Nanobody variants against a Bacillus DUF1878 family protein

Target, a DUF1878 family protein from Bacillus (possibly a single domain): MEELYMENKALLDEIEQLKQQVAHLTFKQNLLFTNGSVERLVFDYDLTQIQFTQIMDLMDEYRKMIGEGKQVSHHEFEMQINAIVPDHGYHFAEAITYAFWENKRWEEVFNELYRGMEKYKYVKREI

Starting nanobody, numbered sequentially along the chain, as is the target: DVQLQASGGGSVQAGGSLRLSCVASQNILSIREMGWYRQVPGSQRERVALIDDDSIDYAGSVEGRFTISRDNAKNSIYLQMNNLKPEDSAVYYCRALKNTFYWGQGTQVTVSS

The predicted pose of the binder on its target:
């Protein structure tokens, strides 16, 4: 009886692990249907669905703060992104924010945090 | 998970019209963006039209001929396609962005000359 219970628990744990792997693979597969810059970054940096959601939620928080006239700092923003995706360095925050801007998402966040930088002086958005 | 059901495809002659529908399984107010993509064999899915609370965005090749709309009460988006051309022939997919990207199954649109 206890041996059968332990075998069932081990099987249930394996089933749950496989479900998580399938969910992650499904998430990655759905990124590949288009050649969008956001999708490419999320795929190439191997973000989880949870990390991607947390980044989008952070973008919403910054949109709200900017709309309320609060001062925002790219340094603090980059630290918050690094807390979500610690393996990817501080340049990822700028890269994903730019990719969102290219796709007409959270434009005010990029404009407030990064648009004034020299490297964006001549950048134009394709339609 | 968001499930998307696309419908309304079919065959028409050039100059004709079709209306595509996409029904979401969840409250559309919780979805950040919805839209239509299309695919011909051997290519990636390309943007046709996107809609969110703030804006509508069209690919240049369909602007002025296609209209995307939303019905929050029916959890649906629509694509009205007018003045159809043979190059509009494709499988059309509905996509939603919520916590990730979700795709519907395609609906075939065929425009004969």
């Amino acid at each position: 009886m206890e041996e059968l219970y332990m075998e069932n628990k081990a099987l249930l744990d394996e089933i749950e692990q496989l479900k998580q792997q399938v969910a992650h693979l499904t998430f990655k597969q759905n990124l590949l249907f288009t050649n969008g810059s956001v999708e490419r970054l999320v795929f190439d940096y191997d973000l989880t669905q949870i990390q991607f959601t947390q980044i989008m939620d952070l973008m919403d928080e910054y949109r709200k703060m900017i709309g309320e006239g609060k001062q925002v700092s790219h340094h603090e923003f980059e630290m918050q992104i690094n807390a979500i995706v610690p393996d990817h360095g501080y340049h990822f925050a700028e890269a994903i924010t730019y990719a969102f801007w290219e796709n007409k998402r959270w434009e005010e966040v990029f404009n407030e945090l990064y648009r004034g930088m020299e490297k964006y002086k001549y950048v134009k958005r394709e339609i | 998970d968001v499930q998307l059901q696309a419908s309304g495809g079919g065959s028409v002659q050039a100059g004709g019209s079709l209306r595509l529908s996409c029904v979401a399984s969840q409250n559309i107010l919780s979805i950040r963006e919805m839209g239509w993509y299309r695919q011909v064999p051997g290519s990636q899915r390309e943007r046709v039209a996107l809609i969110d609370d703030d804006s509508i965005d069209y690919a240049g090749s369909v602007e002025g001929r296609f209209t995307i709309s939303r019905d929050n009460a029916k959890n649906s988006i629509y694509l009205q396609m007018n003045n159809l051309k043979p190059e509009d022939s494709a499988v059309y997919y509905c996509r939603a962005l919520k916590n990730t990207f979700y795709w519907g199954q395609g609906t075939q649109v065929t425009v004969s000359s």

All structures and changes in binding described here come from computation, not experiment.

1. The variant p.Arg32Ile + p.Asn99Ser + p.Thr100Asn is predicted to bind far more weakly than the starting nanobody, which remains the parent sequence. In the parent, CDR1's Arg32 forms salt bridges with target Asp57 and Asp60, while CDR3's Asn99 meets target Thr53 and Thr100 rests against target Phe27 and Gln49. Isoleucine cannot supply that charge, but the variant has no reliable modelled pose to show which mutation matters.

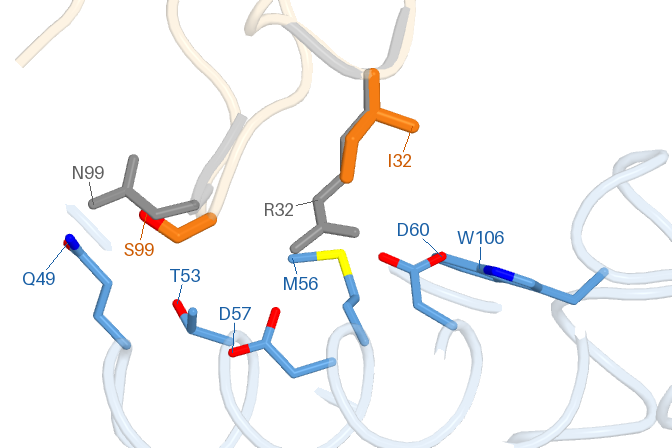
p.Arg32Ile and p.Asn99Ser overlaid on the parent's pose near target Thr53, Asp57 and Asp60, with old side chains gray, new ones orange and target residues blue. Throughout, dashed lines are the polar contacts of just the one model drawn; a bond that most other predictions lack is treated as absent in the text.

2. With p.Arg32Lys + p.Glu33Ser + p.Asp54Ile, predicted binding is much worse, and the placement is uncertain. Lysine keeps the positive charge at position 32, though without arginine's broad, forked tip, and serine cannot reproduce Glu33's salt bridge to target Arg105. Asp54, in CDR2, only grazes target Arg63 in the parent.

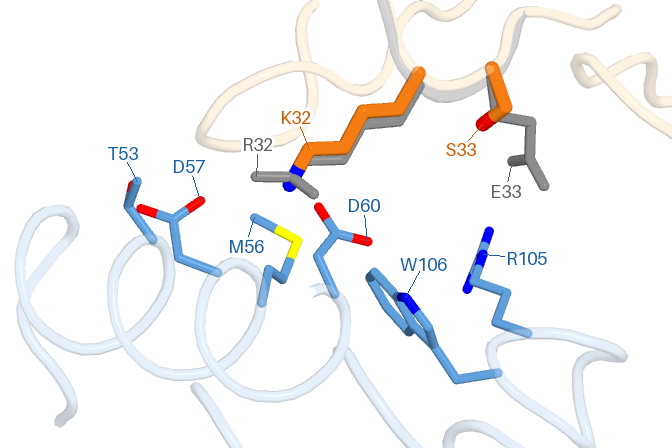
p.Arg32Lys and p.Glu33Ser overlaid on the parent's pose beside target Asp57, Asp60 and Arg105.

3. The CDR3 combination p.Asn99Ile + p.Thr100Val + p.Tyr102Phe is far less likely to bind, by the model. Each mutation removes a polar group near target Thr53 or Gln49, although Tyr102 hardly reaches the latter. Without a dependable pose, the contacts cannot explain the loss.

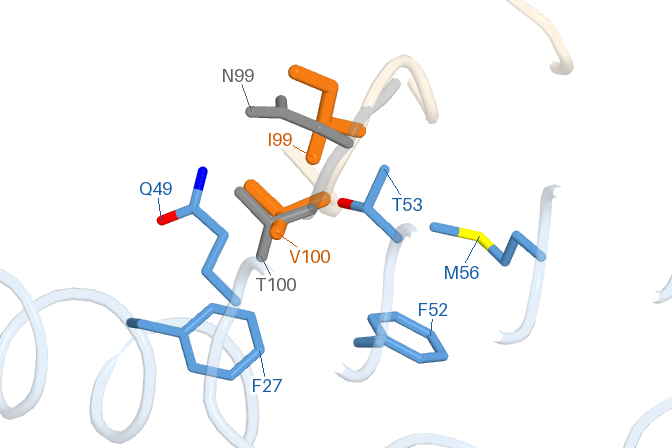
p.Asn99Ile and p.Thr100Val with target Phe27, Gln49 and Thr53.

4. For p.Arg32Tyr + p.Asp57Glu + p.Leu97Val, the prediction is much weaker binding, with no settled pose. Tyrosine gives up Arg32's charge, glutamate lengthens the binder acid that pairs with target Lys104, and valine shortens the CDR3 side chain lying against target Phe52 and Met56. Any of these could contribute.

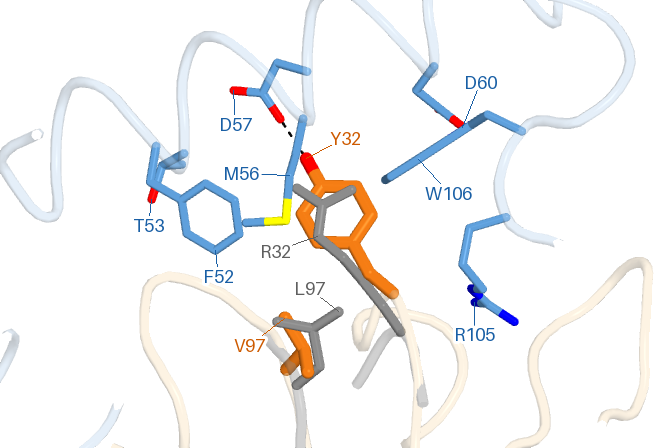
p.Arg32Tyr and p.Leu97Val among target Phe52, Met56, Asp57 and Asp60.

5. Combining p.Leu97Phe + p.Asn99Ser + p.Phe101Trp gives a variant predicted to bind worse. Phe97 keeps leucine's partners, and Trp101 retains target Leu31, Glu39 and Phe52 while adding Phe27 and a backbone hydrogen bond to Asn30. However, Ser99 loses the hydrogen bond to target Thr53, and the binder's framework Trp103 loses its own to target Asn30. The larger rings may be displacing their neighbours.

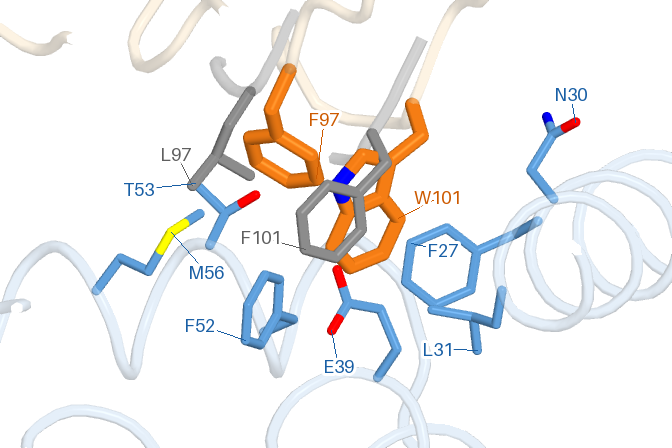
p.Phe101Trp and p.Leu97Phe with target Phe27, Leu31, Phe52 and Met56.

6. On its own, p.Arg95Leu is predicted to bind more weakly. In CDR3, Arg95 pairs with target Glu39 but also sits near the like charge of target Arg105. Leucine removes both attraction and repulsion, and although its pose is unresolved, the result suggests that the salt bridge matters more.

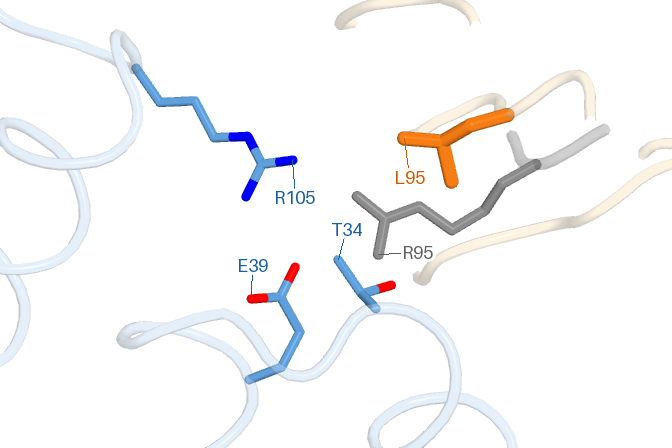
p.Arg95Leu with target Thr34, Glu39 and Arg105.

7. The model rates p.Arg32Tyr + p.Asn99Ser + p.Thr100Val as far less likely to bind and cannot place it reliably. The acidic target pair Asp57 and Asp60 again loses its positive partner, but simultaneous changes beside target Thr53 and Phe27 prevent assigning a cause.

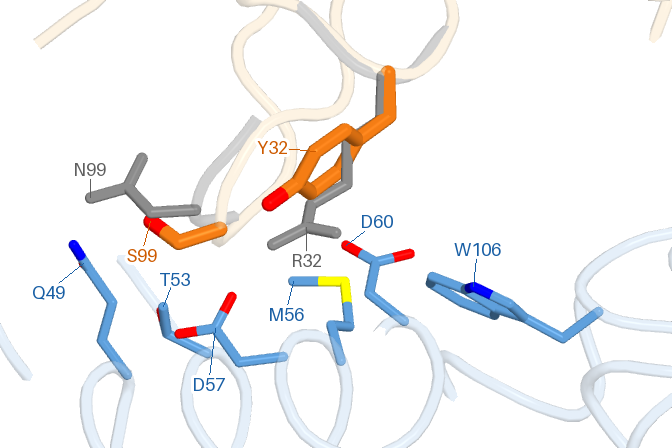
p.Arg32Tyr and p.Asn99Ser overlaid on the parent's pose near target Thr53, Asp57 and Asp60.

8. The single mutation p.Glu33Phe is predicted to bind much worse. An aromatic ring can stack against arginine, but it cannot replace Glu33's salt bridge with target Arg105. No convincing pose emerges, so lost charge and added bulk are both plausible causes.

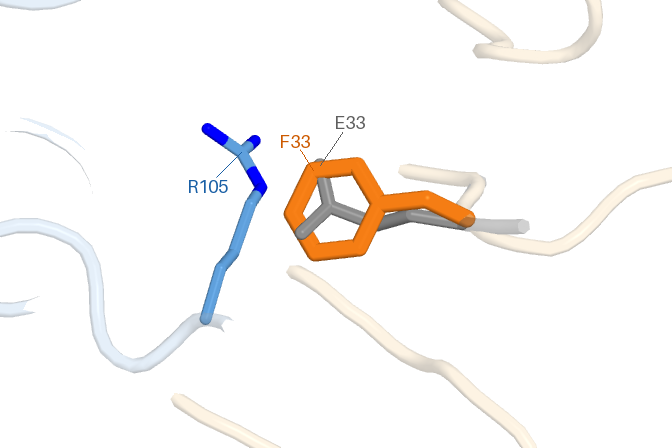
p.Glu33Phe overlaid on the parent's pose beside target Arg105.

9. In CDR2, p.Asp52Ala is predicted to bind more tightly, and this variant becomes the parent sequence. Asp52 has no consistent target contact, whereas alanine nestles against target Arg105, and the binder's Asp54 gains a salt bridge to target Arg63. Aspartate is costly to strip of water unless it finds a partner, so a small nonpolar group probably suits this spot better.

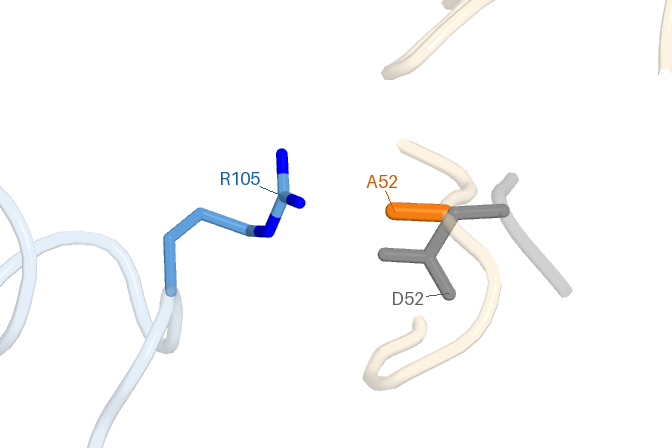
p.Asp52Ala beside target Arg105.

10. Adding p.Arg32Asn + p.Ser55Trp + p.Asn99His to the new parent leads to far weaker predicted binding and an uncertain pose. Besides removing Arg32's charge and changing the residue at target Thr53, it puts a bulky ring where CDR2's Ser55 hydrogen-bonds to the backbone of target Lys104.

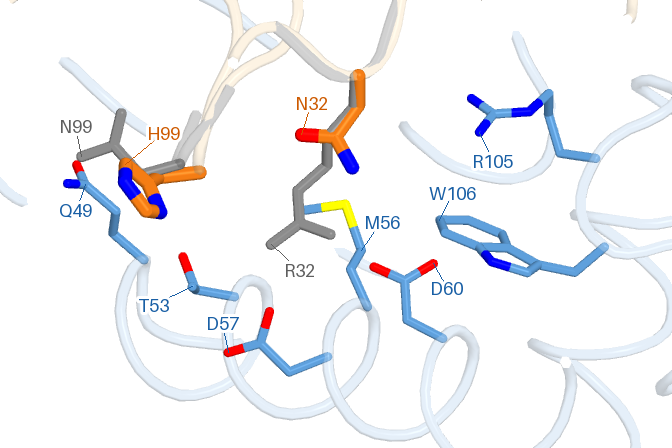
p.Arg32Asn and p.Asn99His overlaid on the parent's pose near target Thr53, Asp57 and Asp60.

11. Taken alone, p.Arg32Leu is much less likely to bind, by the model, which finds no trustworthy pose. Leucine could in principle mimic arginine's nonpolar contact with target Met56, but it offers nothing to target Asp57 and Asp60. This isolates position 32 and suggests that greasy contact there is not enough.

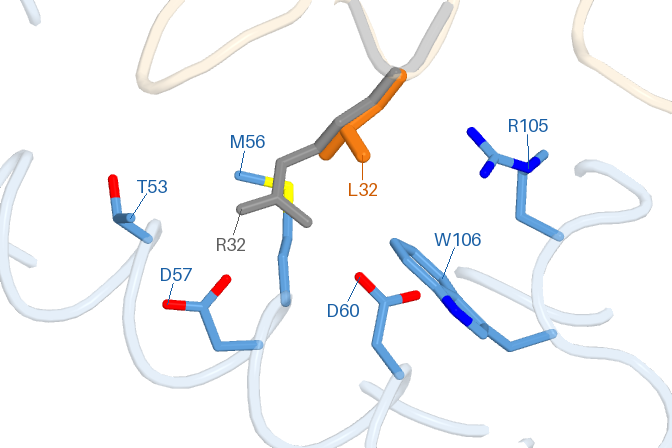
p.Arg32Leu overlaid on the parent's pose with target Met56, Asp57 and Asp60.

12. The variant p.Arg32Ser + p.Ala52Ile + p.Arg95Tyr is predicted to bind far worse. It removes the arginines facing target Asp57, Asp60 and Glu39, and enlarges the side chain against target Arg105. With the pose in doubt and both arginines already sensitive to replacement, it says little about isoleucine at position 52.

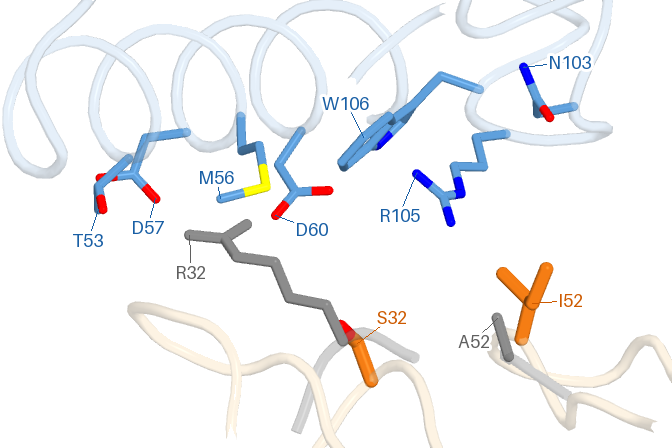
p.Arg32Ser and p.Ala52Ile with target Asp57, Asp60 and Arg105.

13. Predicted binding is much weaker for p.Arg32Tyr + p.Asn99Gln + p.Thr100Ile, which has no dependable placement. Glutamine extends the amide near target Thr53, and isoleucine adds bulk beside target Phe27 and Gln49. Losing Arg32's salt bridges may be sufficient explanation, masking either CDR3 effect.

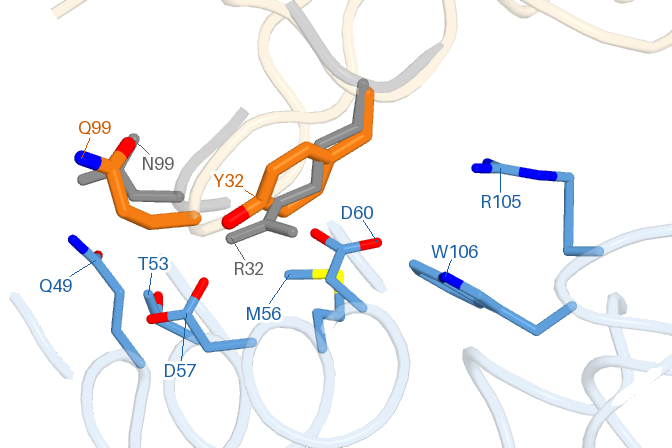
p.Arg32Tyr and p.Asn99Gln overlaid on the parent's pose near target Thr53, Asp57 and Asp60.

14. The CDR3 combination p.Leu97Ile + p.Asn99Phe + p.Thr100Ser is predicted to bind better and is carried forward as the parent sequence. Ile97 keeps target Met56 but loses Phe52, Phe99 trades a backbone hydrogen bond for contact along target Gln49 and Thr53, and Ser100 keeps threonine's partners. Elsewhere, the binder's Arg32 hydrogen-bonds to the backbone of target Met56, Leu50 reaches target Arg105, and Phe101 reaches target Phe27. The gain may reflect this wider resettling, and no single mutation can be credited.

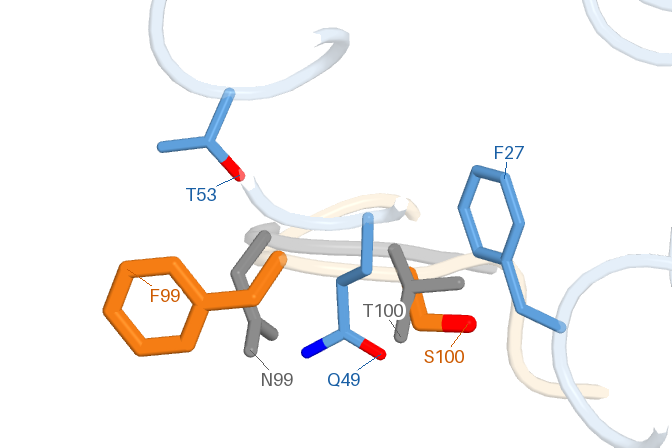
p.Asn99Phe and p.Thr100Ser with target Phe27, Gln49 and Thr53.

15. With p.Glu33Asp + p.Ile97Leu + p.Phe99Asn, the nanobody is predicted to bind more tightly, and this becomes the parent sequence. The shorter Asp33 keeps the salt bridge to target Arg105 and now also lies snugly against it. The other mutations are reversions: Leu97 regains target Phe52, and Asn99 now hydrogen-bonds to target Gln49. Framework Tyr37 and Trp103 gain contact with target Thr34, apparently helping to offset losses such as the salt bridge from binder Asp57 to target Lys104.

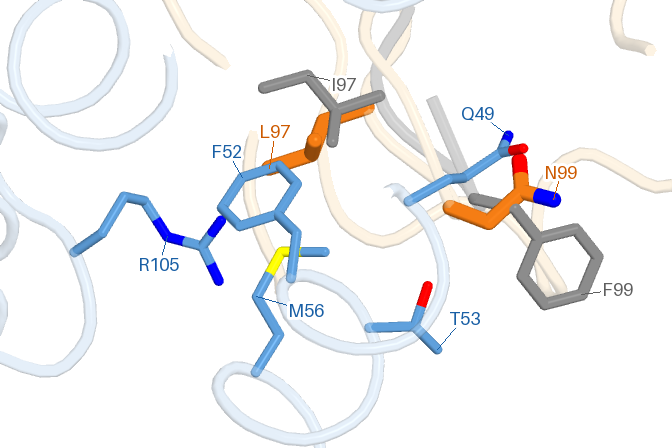
p.Phe99Asn and p.Ile97Leu with target Gln49, Phe52 and Met56.

16. By the model, p.Arg32Glu + p.Asp33Trp + p.Ser100Met is far less likely to bind, and its pose is unresolved. Glutamate would face the like charges of target Asp57 and Asp60, while tryptophan removes the acid paired with target Arg105. Those changes probably overwhelm any effect of methionine near target Phe27.

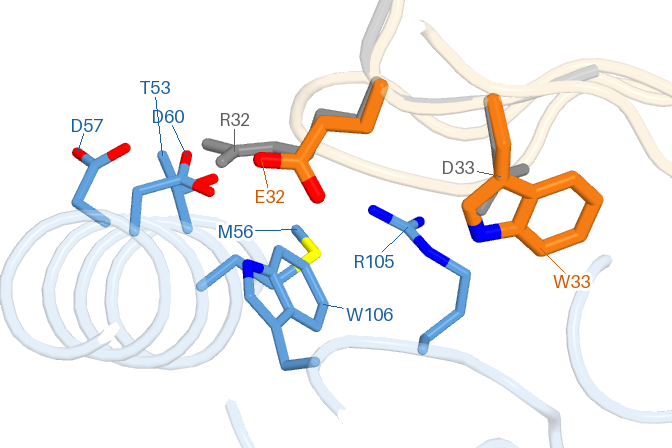
p.Arg32Glu and p.Asp33Trp overlaid on the parent's pose beside target Asp57, Asp60 and Arg105.

17. For p.Ala52Thr + p.Leu97Ala + p.Tyr102Asp, the model predicts much worse binding. Thr52 still meets target Arg105, and position 102 stays peripheral, now brushing target Asn30. Ala97, however, no longer holds target Phe52 or Met56, and Asn99 loses its hydrogen bond to target Gln49. Uncovering that hydrophobic patch is a likely cause, though it is not tested alone.

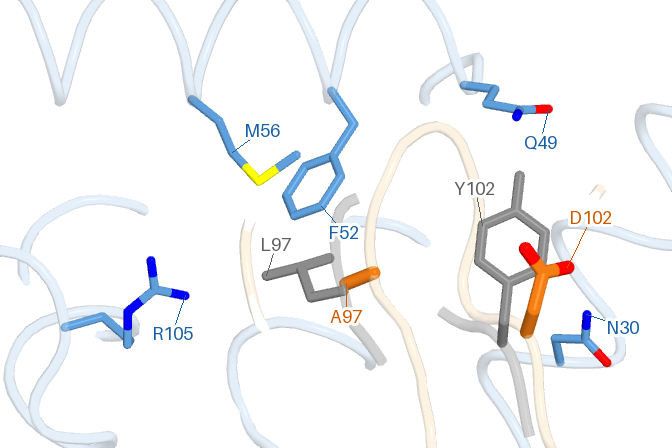
p.Leu97Ala and p.Tyr102Asp with target Asn30, Gln49, Phe52 and Met56.

18. The CDR2 mutation p.Leu50Trp is predicted to bind more weakly. Leucine rests against target Arg105, whereas tryptophan only skims target Asn103 and Lys104, suggesting that the ring does not fit the same space. The salt bridge between binder Asp57 and target Lys104 returns without making up the difference.

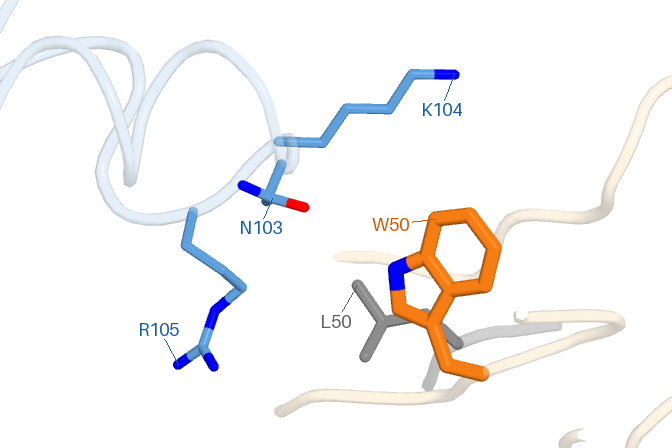
p.Leu50Trp with target Asn103, Lys104 and Arg105.

19. The variant p.Asp33Glu + p.Ala52Arg + p.Ser100Asn is predicted to bind worse, so the parent sequence stands. Glu33 keeps the salt bridge to target Arg105 but loses the close fit, and Asn100 still touches target Phe27. Arg52 hydrogen-bonds to the backbone of target Lys104, yet brings positive charge near target Arg105, as binder Arg95 now does too. Repulsion may contribute, along with lost hydrogen bonds to target Gln49 and Asn103.

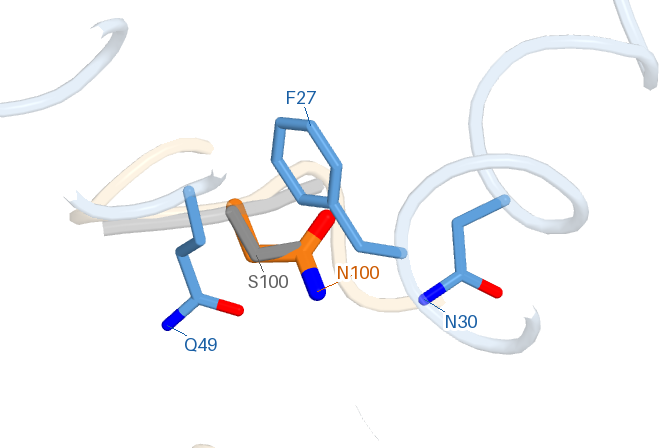
p.Ser100Asn with target Phe27, Asn30 and Gln49.

The best design is variant 15, which carries p.Glu33Asp + p.Asp52Ala + p.Thr100Ser relative to the start. It has a confidently modelled interface and is predicted to bind far more tightly than the starting nanobody.

Final sequence: DVQLQASGGGSVQAGGSLRLSCVASQNILSIRDMGWYRQVPGSQRERVALIADDSIDYAGSVEGRFTISRDNAKNSIYLQMNNLKPEDSAVYYCRALKNSFYWGQGTQVTVSS

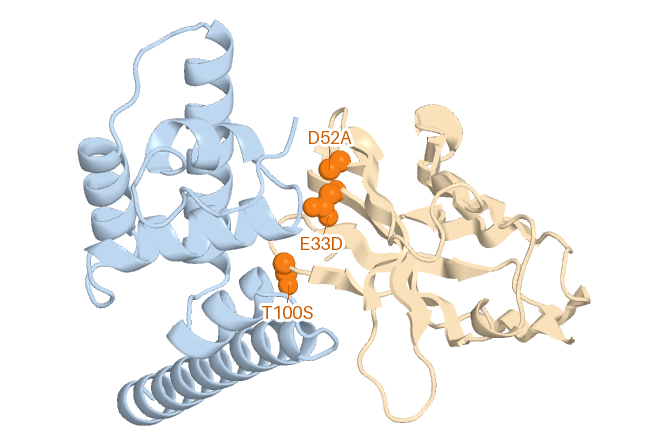
The whole final complex, with the target pale blue, the nanobody pale orange and the side chains that differ from the start as orange spheres.

Against this target, the predictions favor matched charges. Keep binder Arg32 for target Asp57 and Asp60, Arg95 for target Glu39, and an acid at position 33 for target Arg105. Aspartate is the acid in the best design, though its advantage is never isolated. Around target Arg105, the predictions also favor modest nonpolar side chains, namely Leu50 and Ala52.

In CDR3, they favor a medium-sized hydrophobic residue at position 97 against target Met56 and Phe52, with Phe101 covering target Leu31 and Phe52. Position 99 accommodates asparagine or phenylalanine, and a small serine or threonine at 100 suits target Phe27. Framework Tyr37, Gln44, Arg45 and Trp103, none of them mutated here, hold the target stretch from Asn30 to Asn35.

The predictions argue against removing the key charges or putting tryptophan at position 50. Less firmly, because the evidence comes from combined mutations, they discourage adding positive charge near target Arg105, shrinking position 97 to alanine, and enlarging positions 97 and 101 together.